# Design review: a nanobody against a bacterial cupin domain

Target, a bacterial cupin domain: MTARHITWTRDQASGRGEFEGAEFGSEVSIIFTRIDRPGEGPELHRHPYSETFIIRRGTVVFSDGISSFEASAGAVVVVPAGVPHRFTSKSEHLEMIDIHASGNFVTEWLDRPTESSQQAERSHAGHDDWPRQRA

Starting nanobody: QVQLQESGGGLVQPGGSLRLSCAASGFTLRRYGNYWVRQAPEKGLEWVSTISGGDDVTYYKDSVKGRFTVSRDNAKNTLYLQMNSLKPEDAAQYYCATTVWRPGSRTTYRGQGTQVTVSS

Here is the predicted structure of the unmutated complex.
């Protein structure tokens, strides 16, 4: 049998909450997203593939930069390939499963600062161990 | 280098007011959600208030709604917490924090905190 498994926990290797499916022979990558503070979320971005969010706990606001909607526990949100989006937790203790239809994460950040402002992007304190991409 | 520095804490009587400040350098506050959290003795960290990045939507824990106001001065790159009608249960070390979302990373920065004491 060549089936593979991974057990994700808070204490698993560096505390990561995600994996890229290509590492395991899969065409799907998964992020186990937890946001504990309302108002937190990524900047506007997009992927060359679709992304599916399964809301497990709490309330989140999705936006394409023009309009927005709320989703709560039990909802499934699908963002088609190429569609700009961001999300912001509206509640304490948001939990969702974030499925990328790709074996590797590919993210285009649409609000990324220019090189003249990149000094604000560099950090040496308190890094979270999330992989290279979000949403 | 990224820094957050809180100030404005002190000793006040119940019903009094304080204004906390959080000066940020090395990044632009407005791009991200900015938070106030607090820690009282024998308690874990408690979220107090957020102002979201970009659209400036504010959020408050129920126990502080109507008494606390979060705001941001983008020209000074500074986050504020106006605390009115202070109660003994508001006494805590207050921290400002920001989570920066970048390719391959999600980093939370927090200052060293400022103490709020409410005399009984």
């Amino acid at each position: 049998m060549t089936a593979r498994h991974i057990t994700w926990t808070r204490d698993q290797a560096s505390g990561r909450g995600e994996f890229e499916g290509a590492e395991f022979g899969s065409e799907v990558s998964i992020i186990f997203t937890r946001i504990d503070r309302p108002g937190e979320g990524p900047e506007l971005h997009r992927h060359p593939y679709s992304e599916t969010f399964i809301i497990r706990r709490g309330t989140v606001v999705f936006s394409d930069g023009i309009s927005s909607f709320e989703a709560s526990a039990g909802a499934v949100v699908v963002v088609p390939a190429g569609v700009p989006h961001r999300f912001t937790s509206k509640s304490e203790h948001l939990e969702m499963i974030d499925i990328h239809a790709s074996g590797n994460f590919v993210t285009e950040w649409l609000d990324r600062p220019t090189e003249s402002s990149q000094q604000a992007e560099r950090s040496h304190a308190g890094h979270d161990d999330w992989p290279r991409q979000r949403a | 280098q990224v820094q957050l520095q809180e100030s404005g804490g002190g000793l006040v009587q119940p019903g009094g007011s304080l204004r906390l400040s959080c000066a940020a350098s090395g990044f632009t506050l407005r791009r991200y959600g900015n938070y106030w959290v607090r820690q009282a003795p024998e308690k874990g960290l408690e979220w107090v208030s957020t102002i979201s990045g970009g659209d400036d939507v504010t959020y408050y824990k129920d126990s502080v709604k109507g008494r606390f106001t979060v705001s941001r001065d983008n020209a000074k790159n500074t986050l504020y917490l106006q605390m009115n009608s202070l109660k003994p249960e508001d006494a805590a070390q207050y921290y400002c924090a920001t989570t920066v979302w970048r390719p391959g990373s999600r980093t939370t920065y927090r200052g060293q905190g400022t103490q709020v004491t409410v005399s009984s």

All structures and effects on binding described here were computed, and none has been tested experimentally.

## 1. Positions 28 and 59

The first candidate changed binder threonine 28 to phenylalanine and tyrosine 59 to valine. Thr28, in CDR1, had no stable contact, while Tyr59, in CDR2, lay against target Pro38, Gly39 and Lys90. The predicted interface was far worse than that of the template, the starting nanobody. No reliable pose emerged, possibly because valine could not cover the same loop surface.

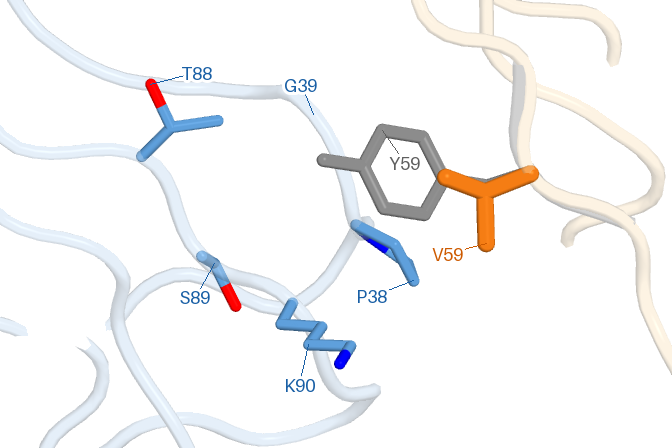
Tyrosine 59 to valine (old side chain gray, new orange), with target Pro38, Gly39 and Lys90 in blue. Dashes in these pictures mark polar contacts in a single prediction; the text counts only contacts that most of the models share.

## 2. Positions 26 and 59

Tyrosine 59 to valine was next paired with glycine 26 to tryptophan, another CDR1 site without lasting contact. The variant showed greatly reduced predicted binding and could not be placed confidently. The shared valine was the likeliest cause, although it was never tried alone.

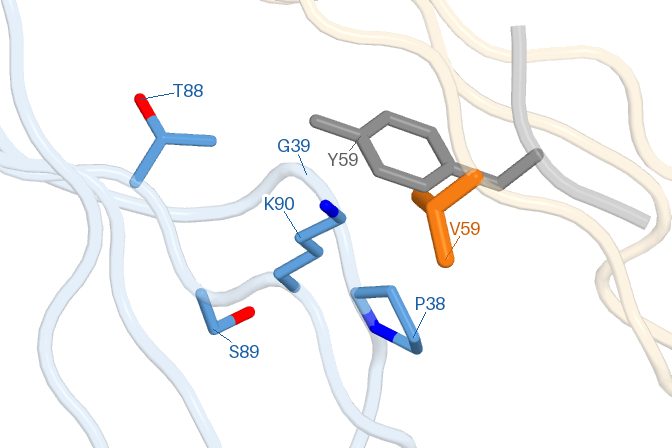
Tyrosine 59 to valine, with target Pro38, Gly39 and Lys90.

## 3. Positions 101 and 103

In CDR3, tryptophan 101 to phenylalanine accompanied proline 103 to glycine. Trp101 had rested on target Ile35, Gly41 and Pro42, hydrogen bonding to the Gly41 backbone, while Pro103 grazed target Trp109 and Arg112. The pair was predicted to strengthen binding greatly, and this candidate became the template.

In a shifted pose, Phe101 lacked that hydrogen bond but kept the packing and added target Glu40. Gly103 made only glancing contact, and binder Ser52 reached target Gly39. A smaller ring or a more flexible loop could have improved the fit.

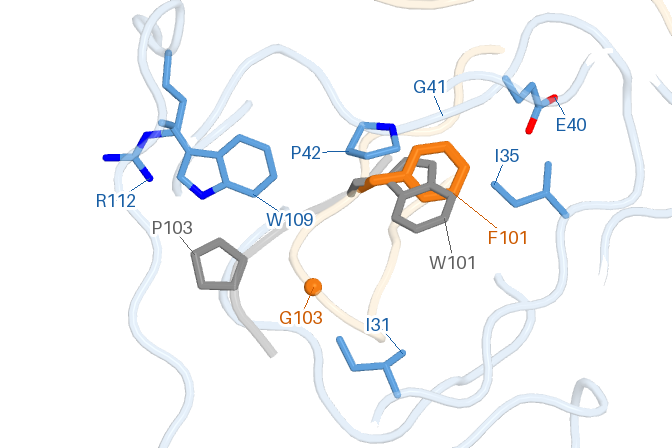
Tryptophan 101 to phenylalanine and proline 103 to glycine, with target Ile35, Glu40, Gly41, Pro42 and Trp109.

## 4. Positions 102 and 104

This candidate changed CDR3 arginine 102 to tyrosine and glycine 104 to tyrosine. Arg102 had sat near the like-charged target Arg112, and Gly104 brushed target Glu18 and Ile31. The modeled interface was worse than the template's.

Tyr102 met target Ala120, and Tyr104 packed widely, bonding to the backbone of target Glu121 and Arg122. However, binder Tyr35 and Ser52 lost contacts, suggesting that the added bulk disturbed packing elsewhere.

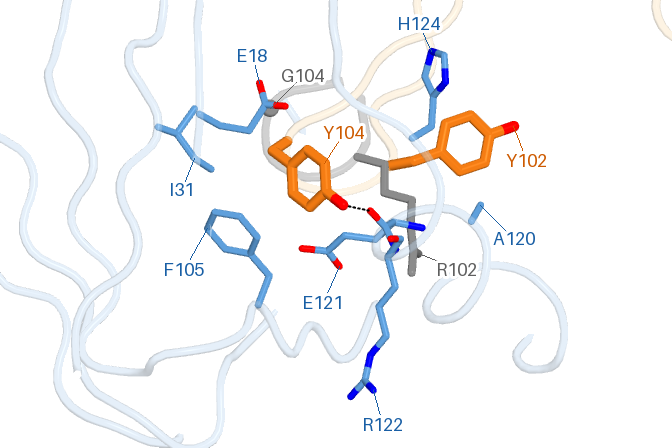
Arginine 102 to tyrosine and glycine 104 to tyrosine, with target Glu18, Ile31, Ala120, Glu121 and Arg122.

## 5. Position 101

Binder phenylalanine 101 to tryptophan reverted the ring lying on target Ile35, Glu40, Gly41 and Pro42. The variant showed sharply reduced predicted binding. The pose moved, the Glu40 contact disappeared and the original hydrogen bond did not return. This isolated a preference for phenylalanine with Gly103 present, probably a matter of shape.

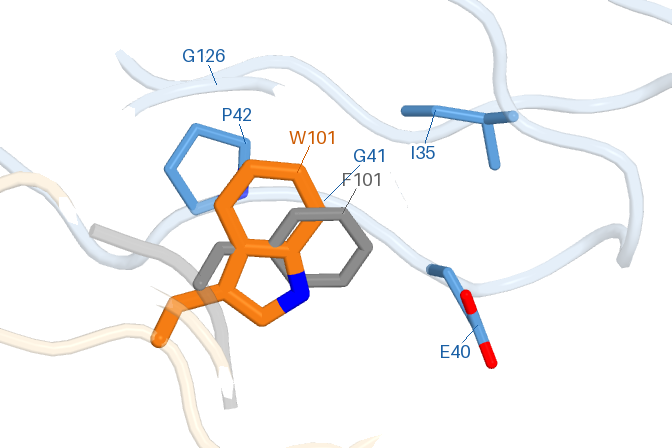
Phenylalanine 101 to tryptophan, with target Ile35, Glu40, Gly41 and Pro42.

## 6. Position 105

Serine 105 to histidine enlarged a CDR3 residue that only skimmed target Glu18. The mutation was predicted to weaken binding greatly. His105 packed and hydrogen bonded with Glu18, but the binder shifted and its Arg31 left target Asp111 and Pro113. The local gain apparently came at the expense of the wider fit.

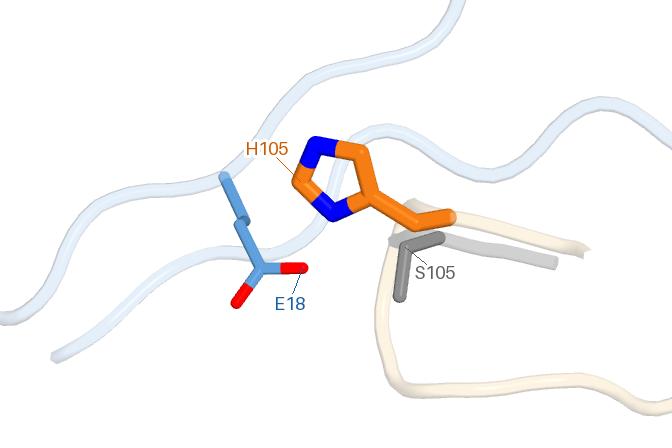
Serine 105 to histidine, with target Glu18.

## 7. Positions 35 and 106

Tyrosine 35 to aspartate, in CDR1, came with arginine 106 to tyrosine, in CDR3. Tyr35 had hydrogen bonded to target Arg37 and Trp130 and touched Glu40. Arg106 lay against target Arg16 and bonded to the Arg34 backbone. The predicted interface was far poorer than the template's, with no dependable pose. Either mutation could have removed an anchor.

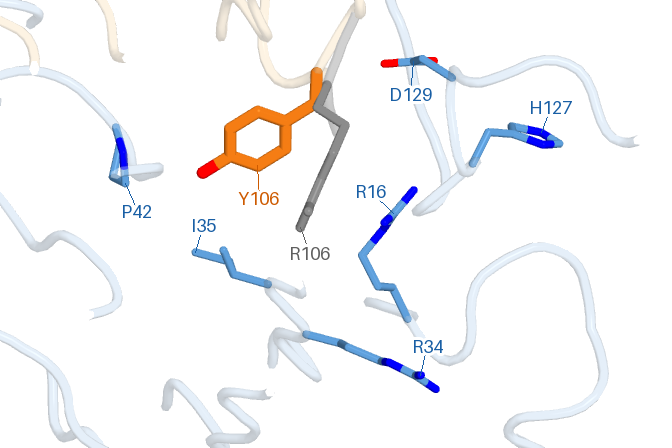
Arginine 106 to tyrosine, with target Arg16, Arg34 and Ile35.

## 8. Positions 52 and 105

Binder serine 52 to arginine was combined with serine 105 to threonine. Ser52, in CDR2, had packed against target Gly39, while Ser105 grazed target Glu18. The variant showed much weaker computed binding and no convincing pose. Arginine may have been crowded or repelled by nearby target Arg86, though threonine could also have contributed.

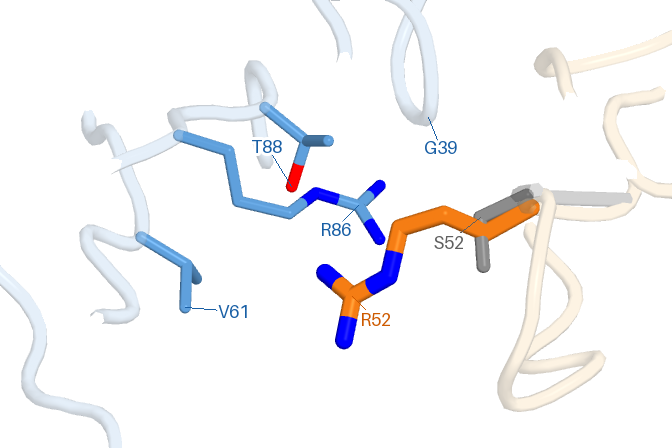
Serine 52 to arginine, with target Gly39, Arg86 and Thr88.

## 9. Position 108

Threonine 108 to aspartate altered a CDR3 residue resting on target Asp129 and Trp130. It was predicted to weaken binding severely. No trustworthy pose remained, plausibly because the new carboxylate repelled Asp129 and lacked threonine's methyl group for packing.

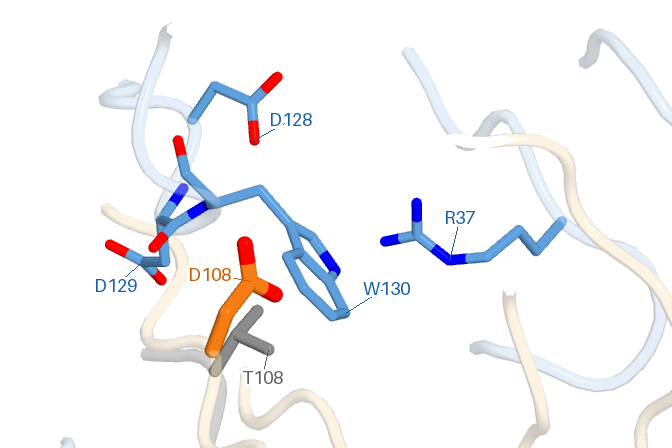
Threonine 108 to aspartate, with target Asp128, Asp129 and Trp130.

## 10. Position 53

Glycine 53 to tryptophan added a side chain where the CDR2 backbone hydrogen bonded to target Arg86. The computed interface was far worse than that of the template. Trp53 lay against target Arg86 and Asp111 in a shifted pose, without the backbone bond. Glycine's small size had probably allowed that close approach.

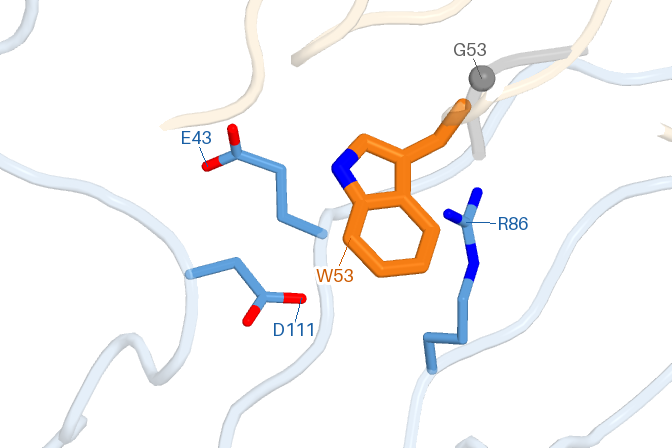
Glycine 53 to tryptophan, with target Glu43, Arg86 and Asp111.

## 11. Positions 35 and 106

Binder tyrosine 35 to phenylalanine accompanied arginine 106 to tyrosine. The old tyrosine had bonded to target Arg37 and Trp130, and the arginine to the target Arg34 backbone. The variant showed greatly reduced predicted binding and could not be placed reliably. Keeping a ring at 35 was insufficient here, but the missing hydroxyl could not be separated from the effect of Tyr106.

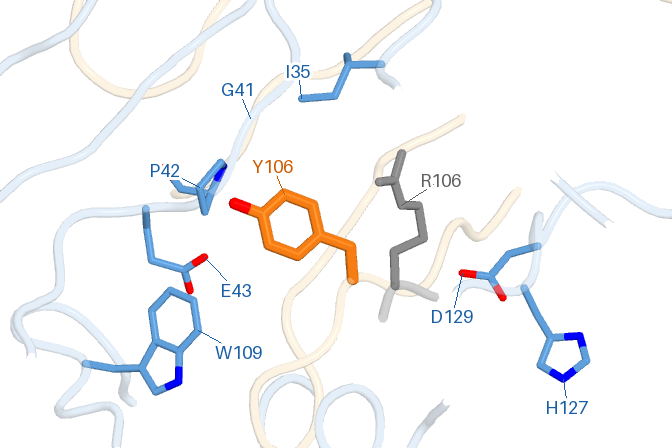
Arginine 106 to tyrosine, with target Ile35, Pro42 and Trp109.

## 12. Positions 50 and 59

This candidate carried threonine 50 to valine and tyrosine 59 to glutamate in CDR2. Both old residues had covered target Pro38 and Gly39, with Thr50 bonding to the Pro38 backbone and Tyr59 reaching target Lys90. The pair was predicted to weaken binding.

The pose shifted, Val50 kept its packing without the bond, and Glu59 touched Pro38 and Lys90 but not Gly39. New contacts, including a salt bridge from binder Asp56 to target Arg86, may have partly compensated.

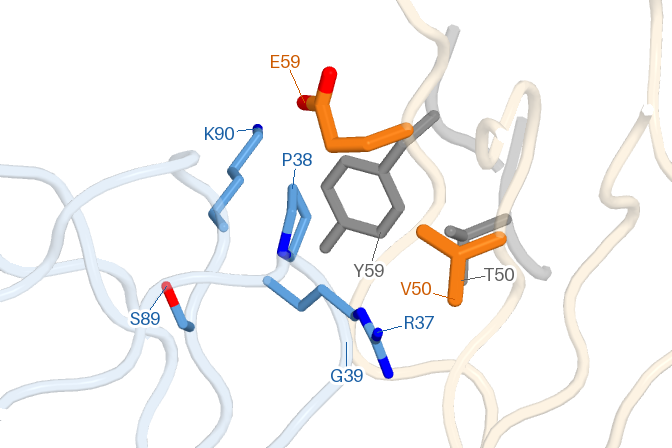
Threonine 50 to valine and tyrosine 59 to glutamate, with target Pro38, Gly39 and Lys90.

## 13. Position 50

Binder threonine 50 to glutamine lengthened the side chain bonded to the target Pro38 backbone. The predicted interface fell far below the template's. No credible pose was found, perhaps because glutamine was too long for such a close contact.

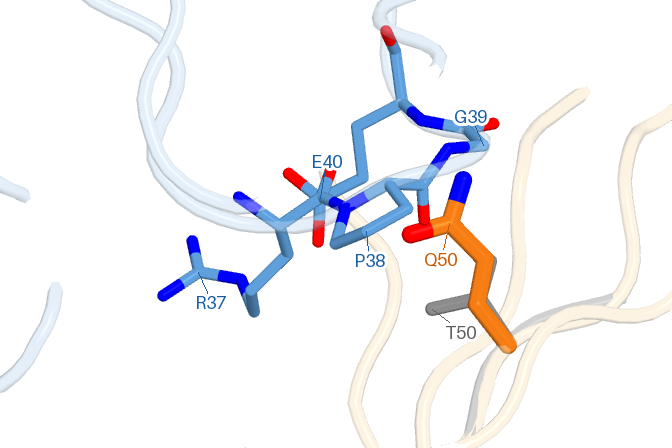
Threonine 50 to glutamine, with target Arg37, Pro38 and Gly39.

## 14. Position 107

Threonine 107 to tyrosine changed a CDR3 residue with no persistent target contact. The variant showed much lower predicted binding and no reliable pose. The contacts did not explain this result.

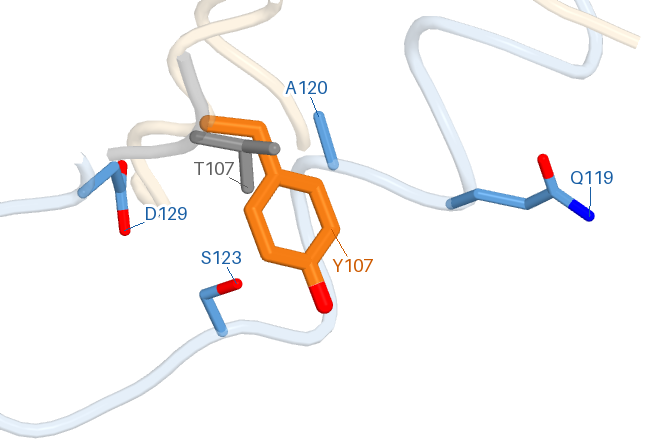
Threonine 107 to tyrosine, with target Gln119, Ala120 and Ser123.

## 15. Positions 99 and 102

In CDR3, threonine 99 to asparagine came with arginine 102 to aspartate. Thr99 had lightly touched target Arg37 and Glu40, and Arg102 sat near target Arg112. The mutations were predicted to weaken binding greatly, leaving the pose uncertain. Any relief of charge repulsion was apparently outweighed, and either mutation could have been responsible.

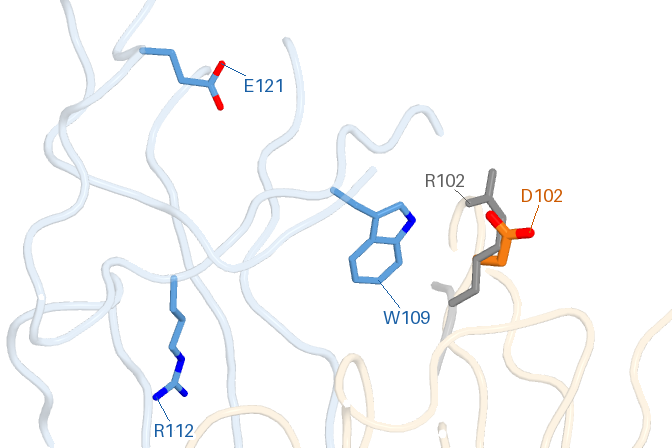
Arginine 102 to aspartate, with target Trp109, Arg112 and Glu121.

## 16. Position 35

Binder tyrosine 35 to lysine replaced the ring contacting target Arg37, Glu40 and Trp130. The modeled interface was far worse than the template's. Lys35 formed a salt bridge with Glu40 but lost the other partners as the pose moved. A charge pair seemed a poor substitute for tyrosine's combined packing and hydrogen bonding.

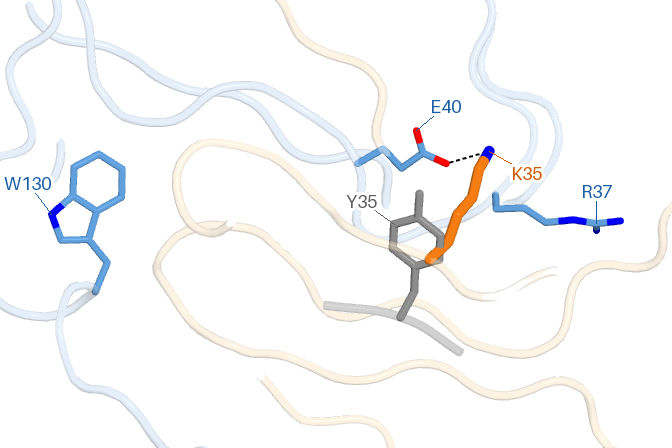
Tyrosine 35 to lysine, with target Arg37, Glu40 and Trp130.

## 17. Position 59

Binder tyrosine 59 to methionine changed the residue covering target Pro38, Gly39 and Lys90. The variant showed sharply reduced computed binding, without a dependable pose. Together with the valine and glutamate candidates, this suggested that the proline and glycine surface favored a flat aromatic ring.

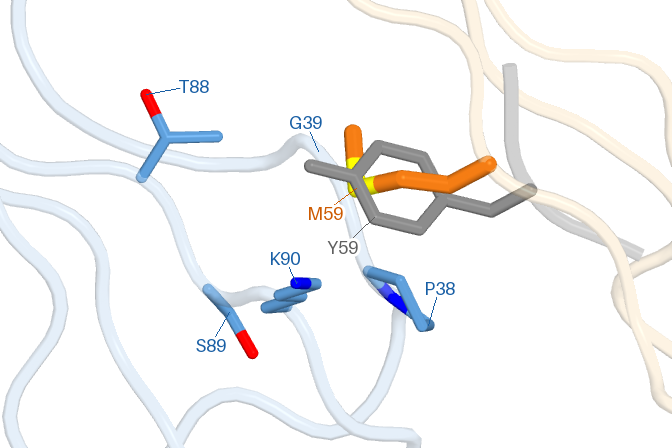
Tyrosine 59 to methionine, with target Pro38, Gly39 and Lys90.

## 18. Position 106

Binder arginine 106 to glutamine neutralized the residue lying against target Arg16 and bonded to the Arg34 backbone. The mutation was predicted to strengthen binding and was carried forward.

Gln106 kept both contacts, probably with less repulsion from Arg16. Tyrosine had also removed this charge, but was bulkier and always accompanied a mutation at 35. As the pose adjusted, binder Tyr32 gained a hydrogen bond and Arg102 a salt bridge to target Glu43, while binder Thr99 bonded to target Arg37.

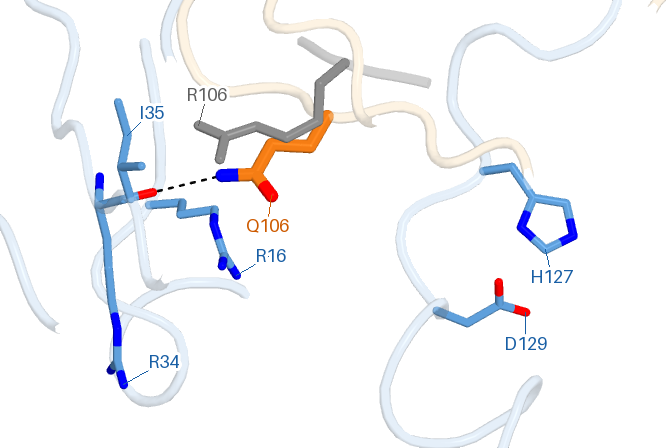
Arginine 106 to glutamine, with target Arg16, Arg34 and Ile35.

## What this target wants from a binder

Candidate 18 was the best design, with a confident modeled interface and far better predicted binding than the start. It carried tryptophan 101 to phenylalanine, proline 103 to glycine and arginine 106 to glutamine.

Final nanobody: QVQLQESGGGLVQPGGSLRLSCAASGFTLRRYGNYWVRQAPEKGLEWVSTISGGDDVTYYKDSVKGRFTVSRDNAKNTLYLQMNSLKPEDAAQYYCATTVFRGGSQTTYRGQGTQVTVSS

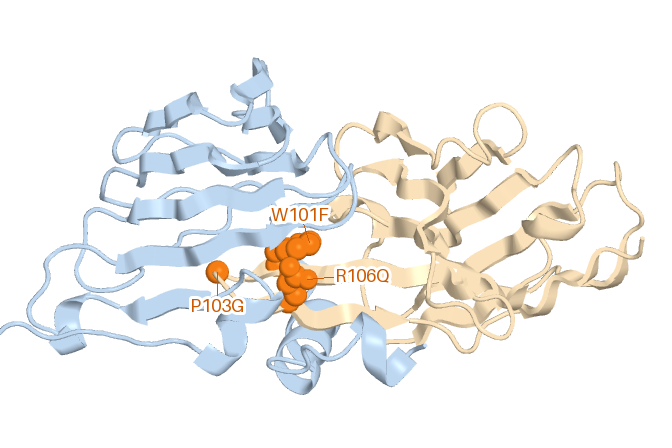
The final complex, with the target pale blue, the binder pale orange and side chains that differ from the start as orange spheres.

The predictions favored close packing around the target loop from Arg37 to Glu43. Binder Tyr32, Tyr35, Trp47, Tyr59 and Phe101 supplied aromatic surfaces, with single mutations supporting the choices at 35, 59 and 101. Small residues suited CDR2, where Thr50, Ser52 and Gly53 approached target Pro38, Gly39 and Arg86. Position 106 favored neutral, polar glutamine, while binder Lys61 and Arg102 paired with target Glu92 and Glu43.

The predictions argued against removing the rings at binder 35 and 59, enlarging 50, 53, 101, 105 or 107, and placing an acid at 108. They favored easing bulk or like charge while preserving existing packing, since a new local contact often came with losses elsewhere.